Biochemist: The target is a PD(D/E)XK endonuclease domain-containing protein from Paenibacillaceae: MNDISQQYLADAREVVIAGKLLLQGYTVSRPLSGACRYDLIAEKDGRFIKIQVKSLKRDSTYKNSPLPYPVYVLEAYSLNPVNGQKKGYTRMEVDVIVGYNHEEDCFAAVPLDDFKGKLSAVVHAKEGTRFQYFNSWQALSEV

The starting nanobody, numbered sequentially along its chain, is: EVQLVESGGGVVQPGGSLRLSCVASRIDVKDRIMAWYRQTPGNQRDWLATIDVNGNLKYADSVKGRFTVSRDNAKNTVYLQMNSLRPEDTALYYCRDLEDGYWGQGTLVTVSS

Predicted complex (target, then binder):
């Protein structure tokens, strides 16, 4: 069994999200520098939206709960390479966090401000919290 | 900011009872699906009980018949009444808002003779 490296998975998420944005009519650009805190720029109608792409993972703590639909977690931080501390993003750096789940082929686009200063957010797949952002680009029109 | 603060944990003998409380701020427990979880060292947090917005109650098989979840909307508080406690109930107990995924800090329950 061939395992795809975590770097290839991260690259793949960005490519898939870029392709989805193209299908929505955005021009998509990437920064030249790996030091940049966003992964993509989505441009349409003179608006430029800074996007950071993350994995979207099922939150296993909901596995046995009585909710009749999955709940996902989306993380909005990077790890400091020197001390390992979590570092969130600012609106100067990122407008929207987009999570992609490659195993289930689903995504969520959540405005950074909707994290309300937290380093993670849950996304409900059917109803409830942030359902409007599940498999939806609504977040891009809000920033 | 939303806070969930659990209390009522302690040391109790097997067969004993405890009542845990979870006081919420900045959310109204009457409008949320509220849950209790517990965690033993080295394991994931396990779901125990839920009270939904309509007052419907659900329980994990391991606690059904021994634990009762309830709430007092006027005090913005959720309770877990634990009866017939066993040594395997020893854990950190957490309150959770399932809507937003908020957790409390936990309260320790130790069941030992």
């Amino acid at each position: 069994m061939n395992d795809i490296s975590q770097q290839y998975l991260a690259d793949a998420r960005e490519v898939v999200i870029a392709g989805k944005l193209l299908l929505q009519g955005y021009t998509v650009s990437r920064p030249l520098s790996g030091a940049c805190r966003y992964d993509l720029i989505a441009e349409k109608d003179g608006r430029f939206i800074k996007i950071q792409v993350k994995s979207l993972k099922r939150d296993s703590t909901y596995k046995n709960s009585p909710l009749p639909y999955p709940v996902y977690v989306l993380e909005a931080y990077s790890l400091n390479p020197v001390n390992g501390q979590k570092k969130g993003y600012t609106r100067m750096e990122v407008d929207v966090i987009v999570g992609y789940n490659h195993e289930e082929d689903c995504f969520a686009a959540v405005p950074l401000d909707d994290f309300k200063g937290k380093l993670s957010a849950v996304v409900h797949a059917k109803e409830g919290t942030r359902f409007q952002y599940f498999n939806s680009w609504q977040a891009l029109s809000e920033v | 900011e939303v806070q969930l603060v659990e209390s009522g944990g302690g040391v109790v003998q097997p067969g004993g009872s405890l009542r845990l409380s979870c006081v919420a701020s900045r959310i109204d427990v009457k409008d949320r699906i509220m849950a209790w979880y517990r965690q033993t060292p080295g394991n994931q947090r396990d779901w125990l009980a839920t009270i939904d917005v309509n007052g419907n109650l659900k329980y994990a098989d391991s606690v059904k018949g021994r634990f009762t979840v309830s709430r007092d909307n006027a005090k913005n508080t959720v309770y877990l009444q634990m009866n017939s406690l066993r040594p395997e109930d020893t854990a950190l107990y957490y309150c959770r808002d399932l809507e937003d995924g908020y957790w409390g800090q936990g309260t320790l329950v130790t069941v030992s003779s």

Structural biologist: All the structures and binding effects we discuss are computed predictions, not measurements.

Biochemist: Should I prioritize E99P when choosing which binders to make?

Structural biologist: No, predicted binding falls sharply. Glu99, in the binder's CDR3 loop, hydrogen bonds through its backbone to the target's His124 and Thr129. With proline, the mutant has no reliable bound position. Proline lacks an amide hydrogen and restricts the backbone, which probably disrupts those bonds.

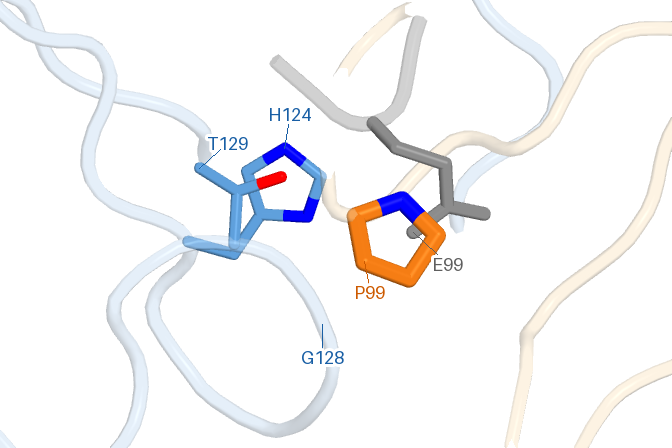
E99P near target His124 and Thr129, with the old side chain gray, the new one orange and target residues blue. Here and below, any dashes link polar atoms that lie close in one sampled model; the discussion ignores those that don't recur across predictions.

Biochemist: True or false: with T50I, the binder no longer binds as well as the starting design.

Structural biologist: False; it is predicted to bind about as well. Threonine and isoleucine at this CDR2 position both rest against the target's Pro66, while binder Trp103 loses its contact with target Thr61. The extra hydrophobicity brings no evident gain, so Thr50 stays.

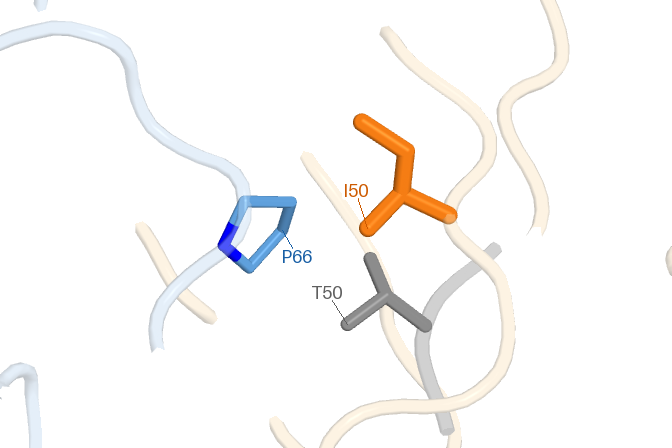
T50I beside target Pro66.

Biochemist: Does G101E make this a weaker binder?

Structural biologist: Yes, far weaker in the prediction. Gly101 in CDR3 only grazes the target's Tyr62 and Val122, and the glutamate mutant cannot be placed with confidence. A charged side chain may be hard to accommodate beside the target's nonpolar valines.

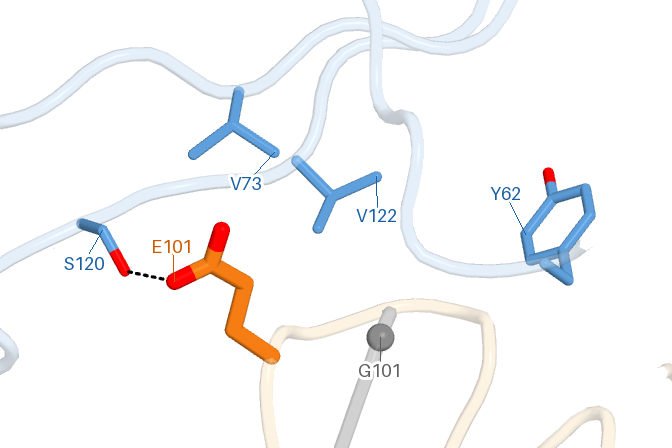
G101E among target Tyr62, Val73, Ser120 and Val122.

Biochemist: Compare the R96L mutant with the starting design: which binds more tightly?

Structural biologist: The starting design, by a wide predicted margin. Its CDR3 Arg96 forms a salt bridge with target Asp59, hydrogen bonds to Thr61 and lies against Tyr62. Leucine can supply neither the charge nor the side-chain hydrogen bond, which likely explains why no convincing complex emerges.

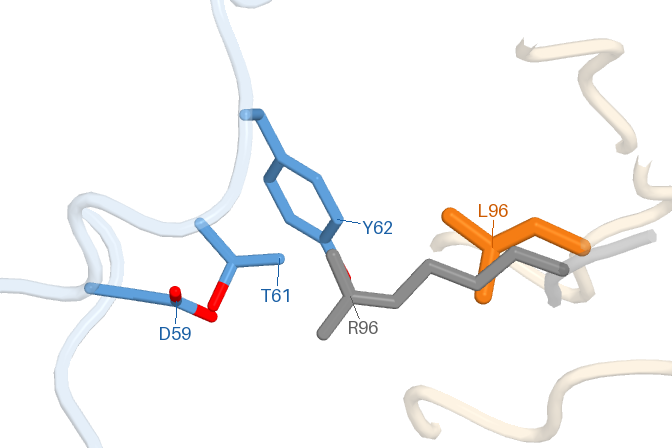
R96L facing target Asp59, Thr61 and Tyr62.

Biochemist: Should I prioritize the mutant combining T50M, R96M and D100N?

Structural biologist: No, computed binding drops steeply, and its placement is uncertain. The replacements alter the CDR2 contact with target Pro66, remove the arginine that pairs with target Asp59, and change the CDR3 aspartate that hydrogen bonds to target Thr129. Given R96L, losing the arginine could be enough, but the three effects cannot be separated.

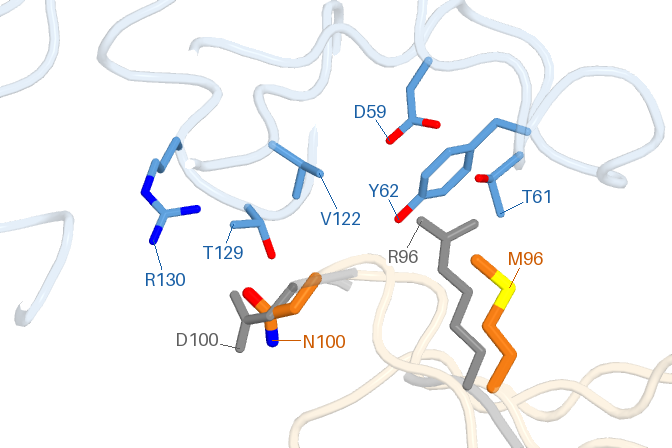
R96M and D100N with target Asp59, Thr61, Thr129 and Arg130.

Biochemist: True or false: K58I, D97V and D100P together weaken binding.

Structural biologist: True, the predicted loss is large, with no dependable binding geometry. In the starting design, CDR2 Lys58 lies against target Pro66, while in CDR3 Asp97 brushes target Tyr62 and Asp100 bonds to target Thr129. Proline might distort CDR3, though any of the replacements could contribute.

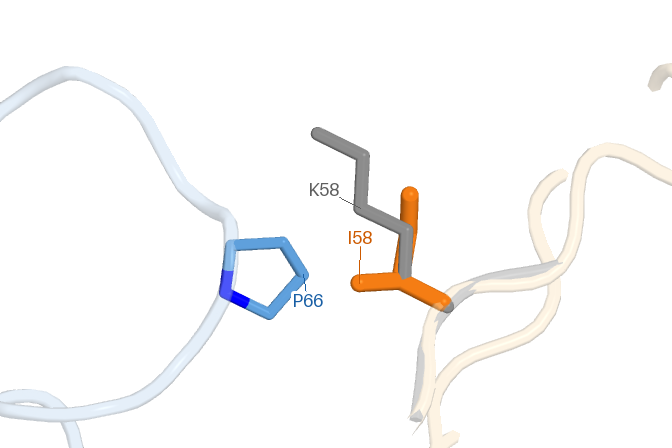
K58I near target Pro66, with the mutant laid onto the earlier design's pose.

Biochemist: Does V53Q make the binder weaker?

Structural biologist: No, it is predicted to be stronger. Neither valine nor glutamine at this CDR2 position keeps a steady contact with the target, so its contacts do not explain the gain. This mutant becomes the best design so far, and Gln53 carries forward.

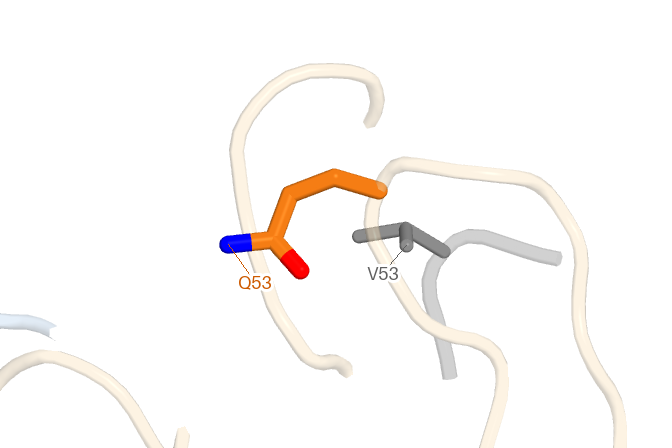
V53Q, with no target residue close enough to be drawn.

Biochemist: Which binds more tightly, a mutant with R96P and L98G or the best design so far?

Structural biologist: The best design so far, and the modelled gap is large. In it, binder Arg96 hydrogen bonds to target Thr61 and touches Tyr62. Binder Leu98 nestles against target Tyr62, Pro66 and Leu67, with backbone bonds to Tyr62 and His124. The mutant has no trustworthy fit, plausibly because it gives up both a polar and a hydrophobic anchor in CDR3.

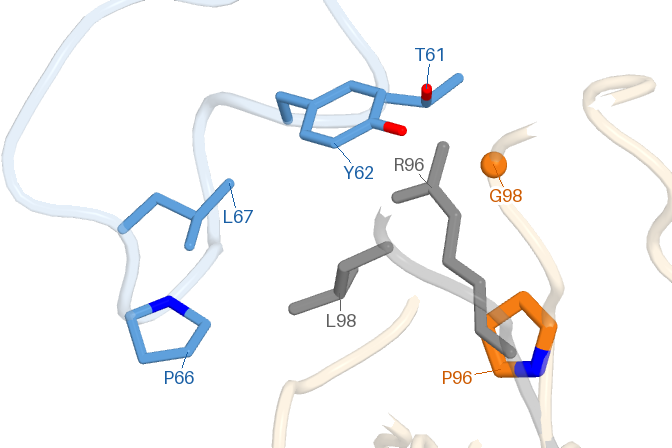
R96P and L98G near target Thr61, Tyr62, Pro66 and Leu67, with the mutant laid onto the earlier design's pose.

Biochemist: Should I prioritize E99L together with G101L?

Structural biologist: Yes, predicted binding rises. In CDR3, Leu99 gives up glutamate's side-chain bonds to target Thr129 but keeps the backbone bonds to His124 and Thr129. Leu101 trades glycine's backbone bond to target Tyr62 for packing against Asp59, Val71 and Val122. Covering those strand valines is a plausible benefit, although neither replacement is tested alone.

Elsewhere, binder Trp47 gains contact with target Asn64, and binder Arg96 pairs with target Asp59 again while losing its bonds to Thr61 and its contact with Tyr62. Both leucines carry forward.

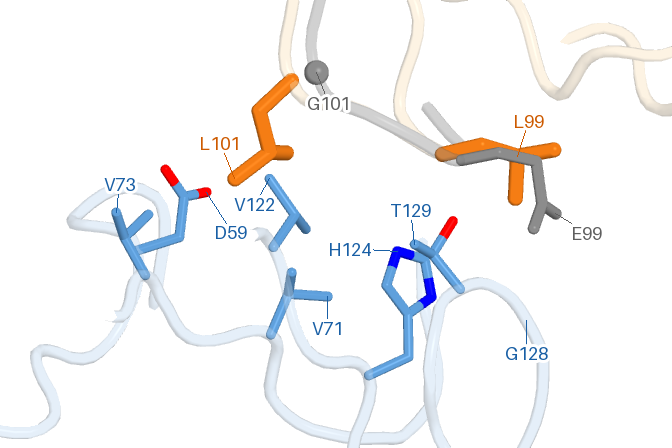
E99L and G101L with target Asp59, Val71, Val122, His124 and Thr129.

Biochemist: True or false: with T50V and L101F, the binder falls behind the best design so far.

Structural biologist: True, it is expected to bind far less well, and its position on the target is unresolved. Binder Thr50 only skims target Pro66 at this stage, whereas Leu101 sits against target Asp59, Val71 and Val122. A rigid phenyl ring may fit that patch poorly, but T50V could also matter.

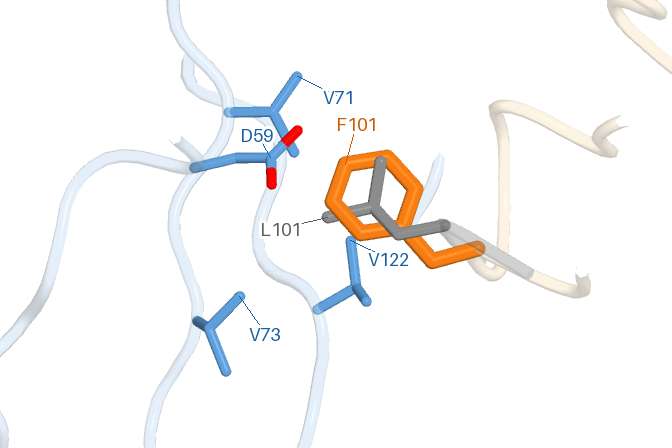
L101F beside target Asp59, Val71, Val73 and Val122.

Biochemist: Do R96L, L99Y and Y102E make it a weaker binder?

Structural biologist: Yes, much weaker by prediction, with no clear docking arrangement. These CDR3 replacements remove the salt bridge to target Asp59, put a bulky ring where the backbone meets target His124 and Thr129, and replace the tyrosine that hydrogen bonds to target Lys118. R96L is damaging alone in the starting design, so it is a likely contributor.

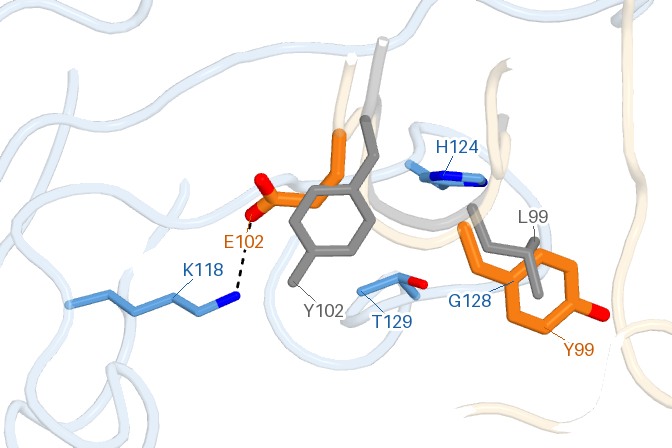
L99Y and Y102E near target Lys118, His124 and Thr129.

Biochemist: Compare the L99I mutant with the best design so far: which holds the target more tightly?

Structural biologist: The best design so far is predicted to. Binder Leu99 makes backbone bonds to target His124 and Thr129, while Ile99 only brushes those residues and Val122. Isoleucine branches next to the backbone, which may hinder close approach. A new backbone bond between framework Arg45 and target Lys63 does not appear to compensate.

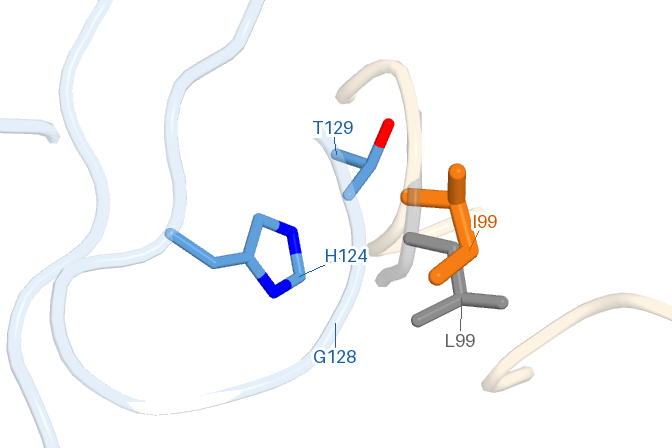
L99I beside target His124, Gly128 and Thr129.

Biochemist: Is L101V with Y102D a mutant to prioritize?

Structural biologist: No, expected binding falls a long way, and no bound arrangement is well supported. Valine may be too short to span target Asp59, Val71 and Val122 as the binder's Leu101 does. Aspartate could in principle attract target Lys118, but it has much less reach than the tyrosine that bonds there. Either replacement could be responsible.

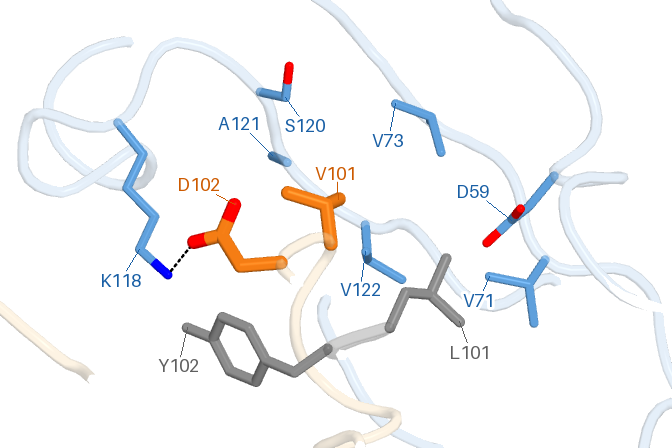
L101V and Y102D with target Asp59, Val71, Lys118 and Val122.

Biochemist: True or false: with L99M, L101N and Y102R, the binder no longer binds as well.

Structural biologist: True; predicted binding is far poorer, and the complex is ill defined. Methionine could in principle keep the backbone bonds to target His124 and Thr129. However, asparagine brings a polar group to the target's valines, and arginine puts a positive charge where tyrosine bonds to target Lys118. Both are plausible penalties, though neither is isolated.

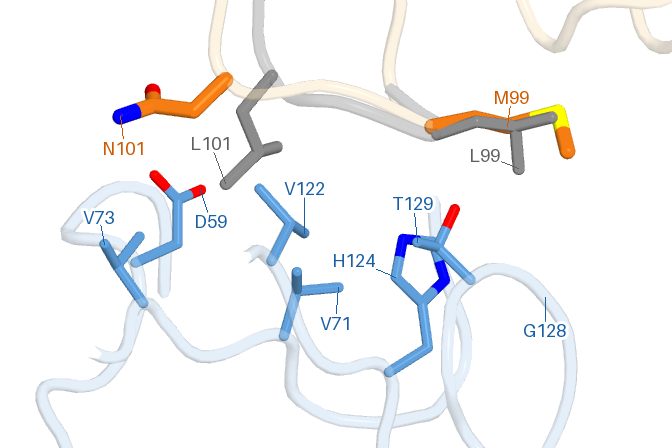
L99M and L101N near target Val71, Val122, His124 and Thr129, with the mutant laid onto the earlier design's pose.

Biochemist: Do R32T, N56S and D100E weaken the binder?

Structural biologist: No, they are predicted to strengthen it. Positions 32 in CDR1 and 56 in CDR2 have no lasting target contact before or after. In CDR3, Asp100 barely reaches target Val122 and Thr129, whereas Glu100, one methylene longer, forms a salt bridge with target Arg130. Binder Trp47 also gains contact with target Ser65. The added reach may help, but the gain belongs to the trio, and all three carry forward.

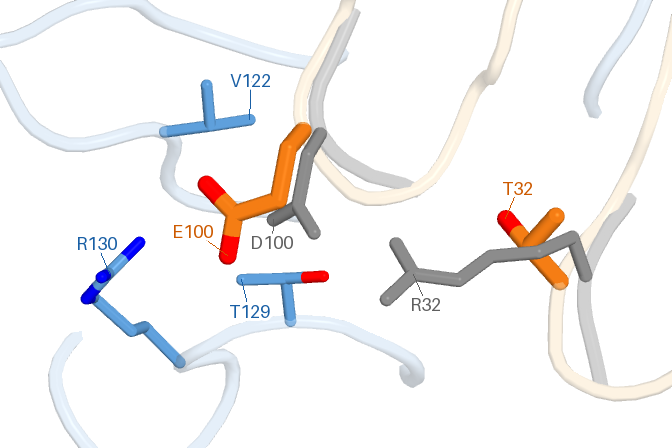
D100E and R32T, with target Val122, Thr129 and Arg130.

Biochemist: Which binds more tightly, the E100D mutant or the best design so far?

Structural biologist: The best design so far, according to the prediction. Going back to aspartate loses the salt bridge, leaving only glancing contact with target Val122, Thr129 and Arg130, and binder Trp47 loses its packing against target Ser65. Because the binder keeps Thr32 and Ser56, this isolates a benefit of Glu100, which stays. The charge is the same, so length appears to be what counts.

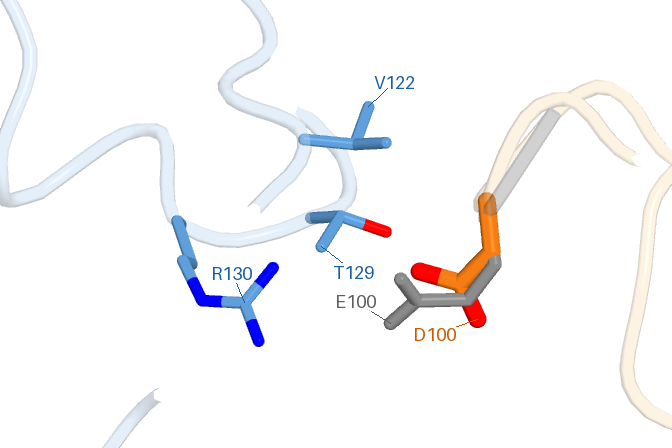
E100D near target Val122, Thr129 and Arg130.

Biochemist: Should I give L98W priority?

Structural biologist: No, modelled binding falls sharply. Leu98 in CDR3 rests on target Pro66 and Leu67 and has a backbone bond to His124. Tryptophan keeps these and adds target Tyr62, Ser65 and Val71. Framework Tyr37 gains a bond to target Asn64, and framework Gln44 and Arg45 engage target Lys63.

However, binder Trp47 loses target Ser65, and binder Tyr102 loses its bond to target Lys118. The large ring may shift the binder into a less favorable fit, so added contacts need not mean a better design.

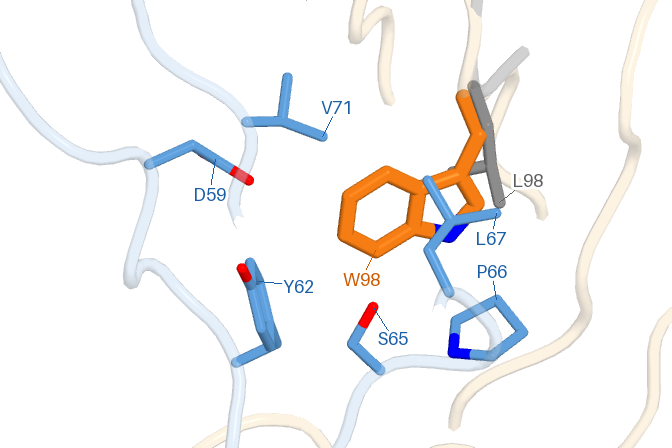
L98W among target Tyr62, Ser65, Pro66, Leu67 and Val71.

Biochemist: True or false: D28I, K30R and N54R leave the binder worse off than the best design so far.

Structural biologist: False; predicted binding is about the same. Positions 28 and 30 in CDR1 and 54 in CDR2 make no persistent target contact with either set of side chains, which fits the neutral result. These replacements are not kept.

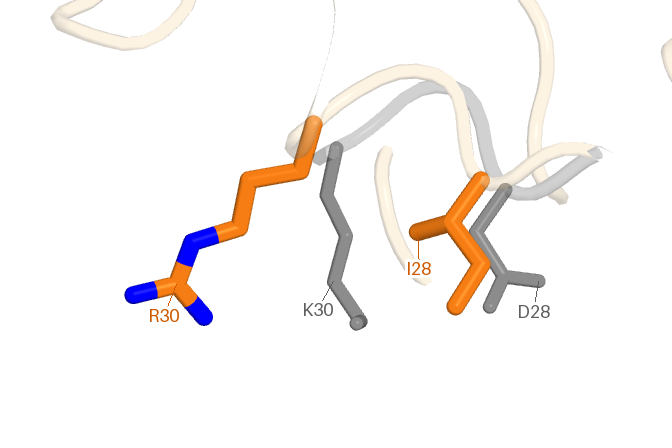
D28I and K30R, with no target residue close enough to be drawn.

Biochemist: Which design is best overall?

Structural biologist: The one carrying R32T, V53Q, N56S, E99L, D100E and G101L. It is predicted to bind far better than the start, and its interface is modelled with confidence: EVQLVESGGGVVQPGGSLRLSCVASRIDVKDTIMAWYRQTPGNQRDWLATIDQNGSLKYADSVKGRFTVSRDNAKNTVYLQMNSLRPEDTALYYCRDLLELYWGQGTLVTVSS

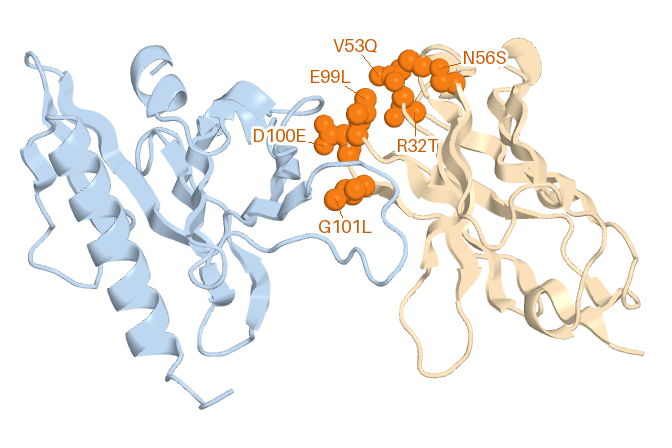
The whole final complex, with the target pale blue, the binder pale orange and side chains that differ from the start as orange spheres.

Biochemist: What does this target want from a binder?

Structural biologist: The predictions favor a CDR3 that combines leucine-sized hydrophobic groups with long charged side chains. Binder Arg96 pairs with target Asp59, and binder Glu100 reaches target Arg130. Leu98 covers the target's Pro66 and Leu67, while Leu101 covers its Val71 and Val122. The backbone at binder positions 98 and 99 bonds to target His124 and Thr129, and binder Tyr102 bonds to target Lys118.

The framework helps too: its Gln44, Asp46, Trp47 and Ala60 meet the target loop from Tyr62 to Pro66. Binder Gln53 is also favored, for reasons the contacts leave open.

The predictions argue against replacing the binder's Arg96, enlarging Leu98 to tryptophan, putting proline or isoleucine at 99, shortening Glu100, or placing glutamate at 101. Phenylalanine, valine or asparagine at 101 and charged residues at 102 also look unpromising, though that evidence comes only from combined replacements.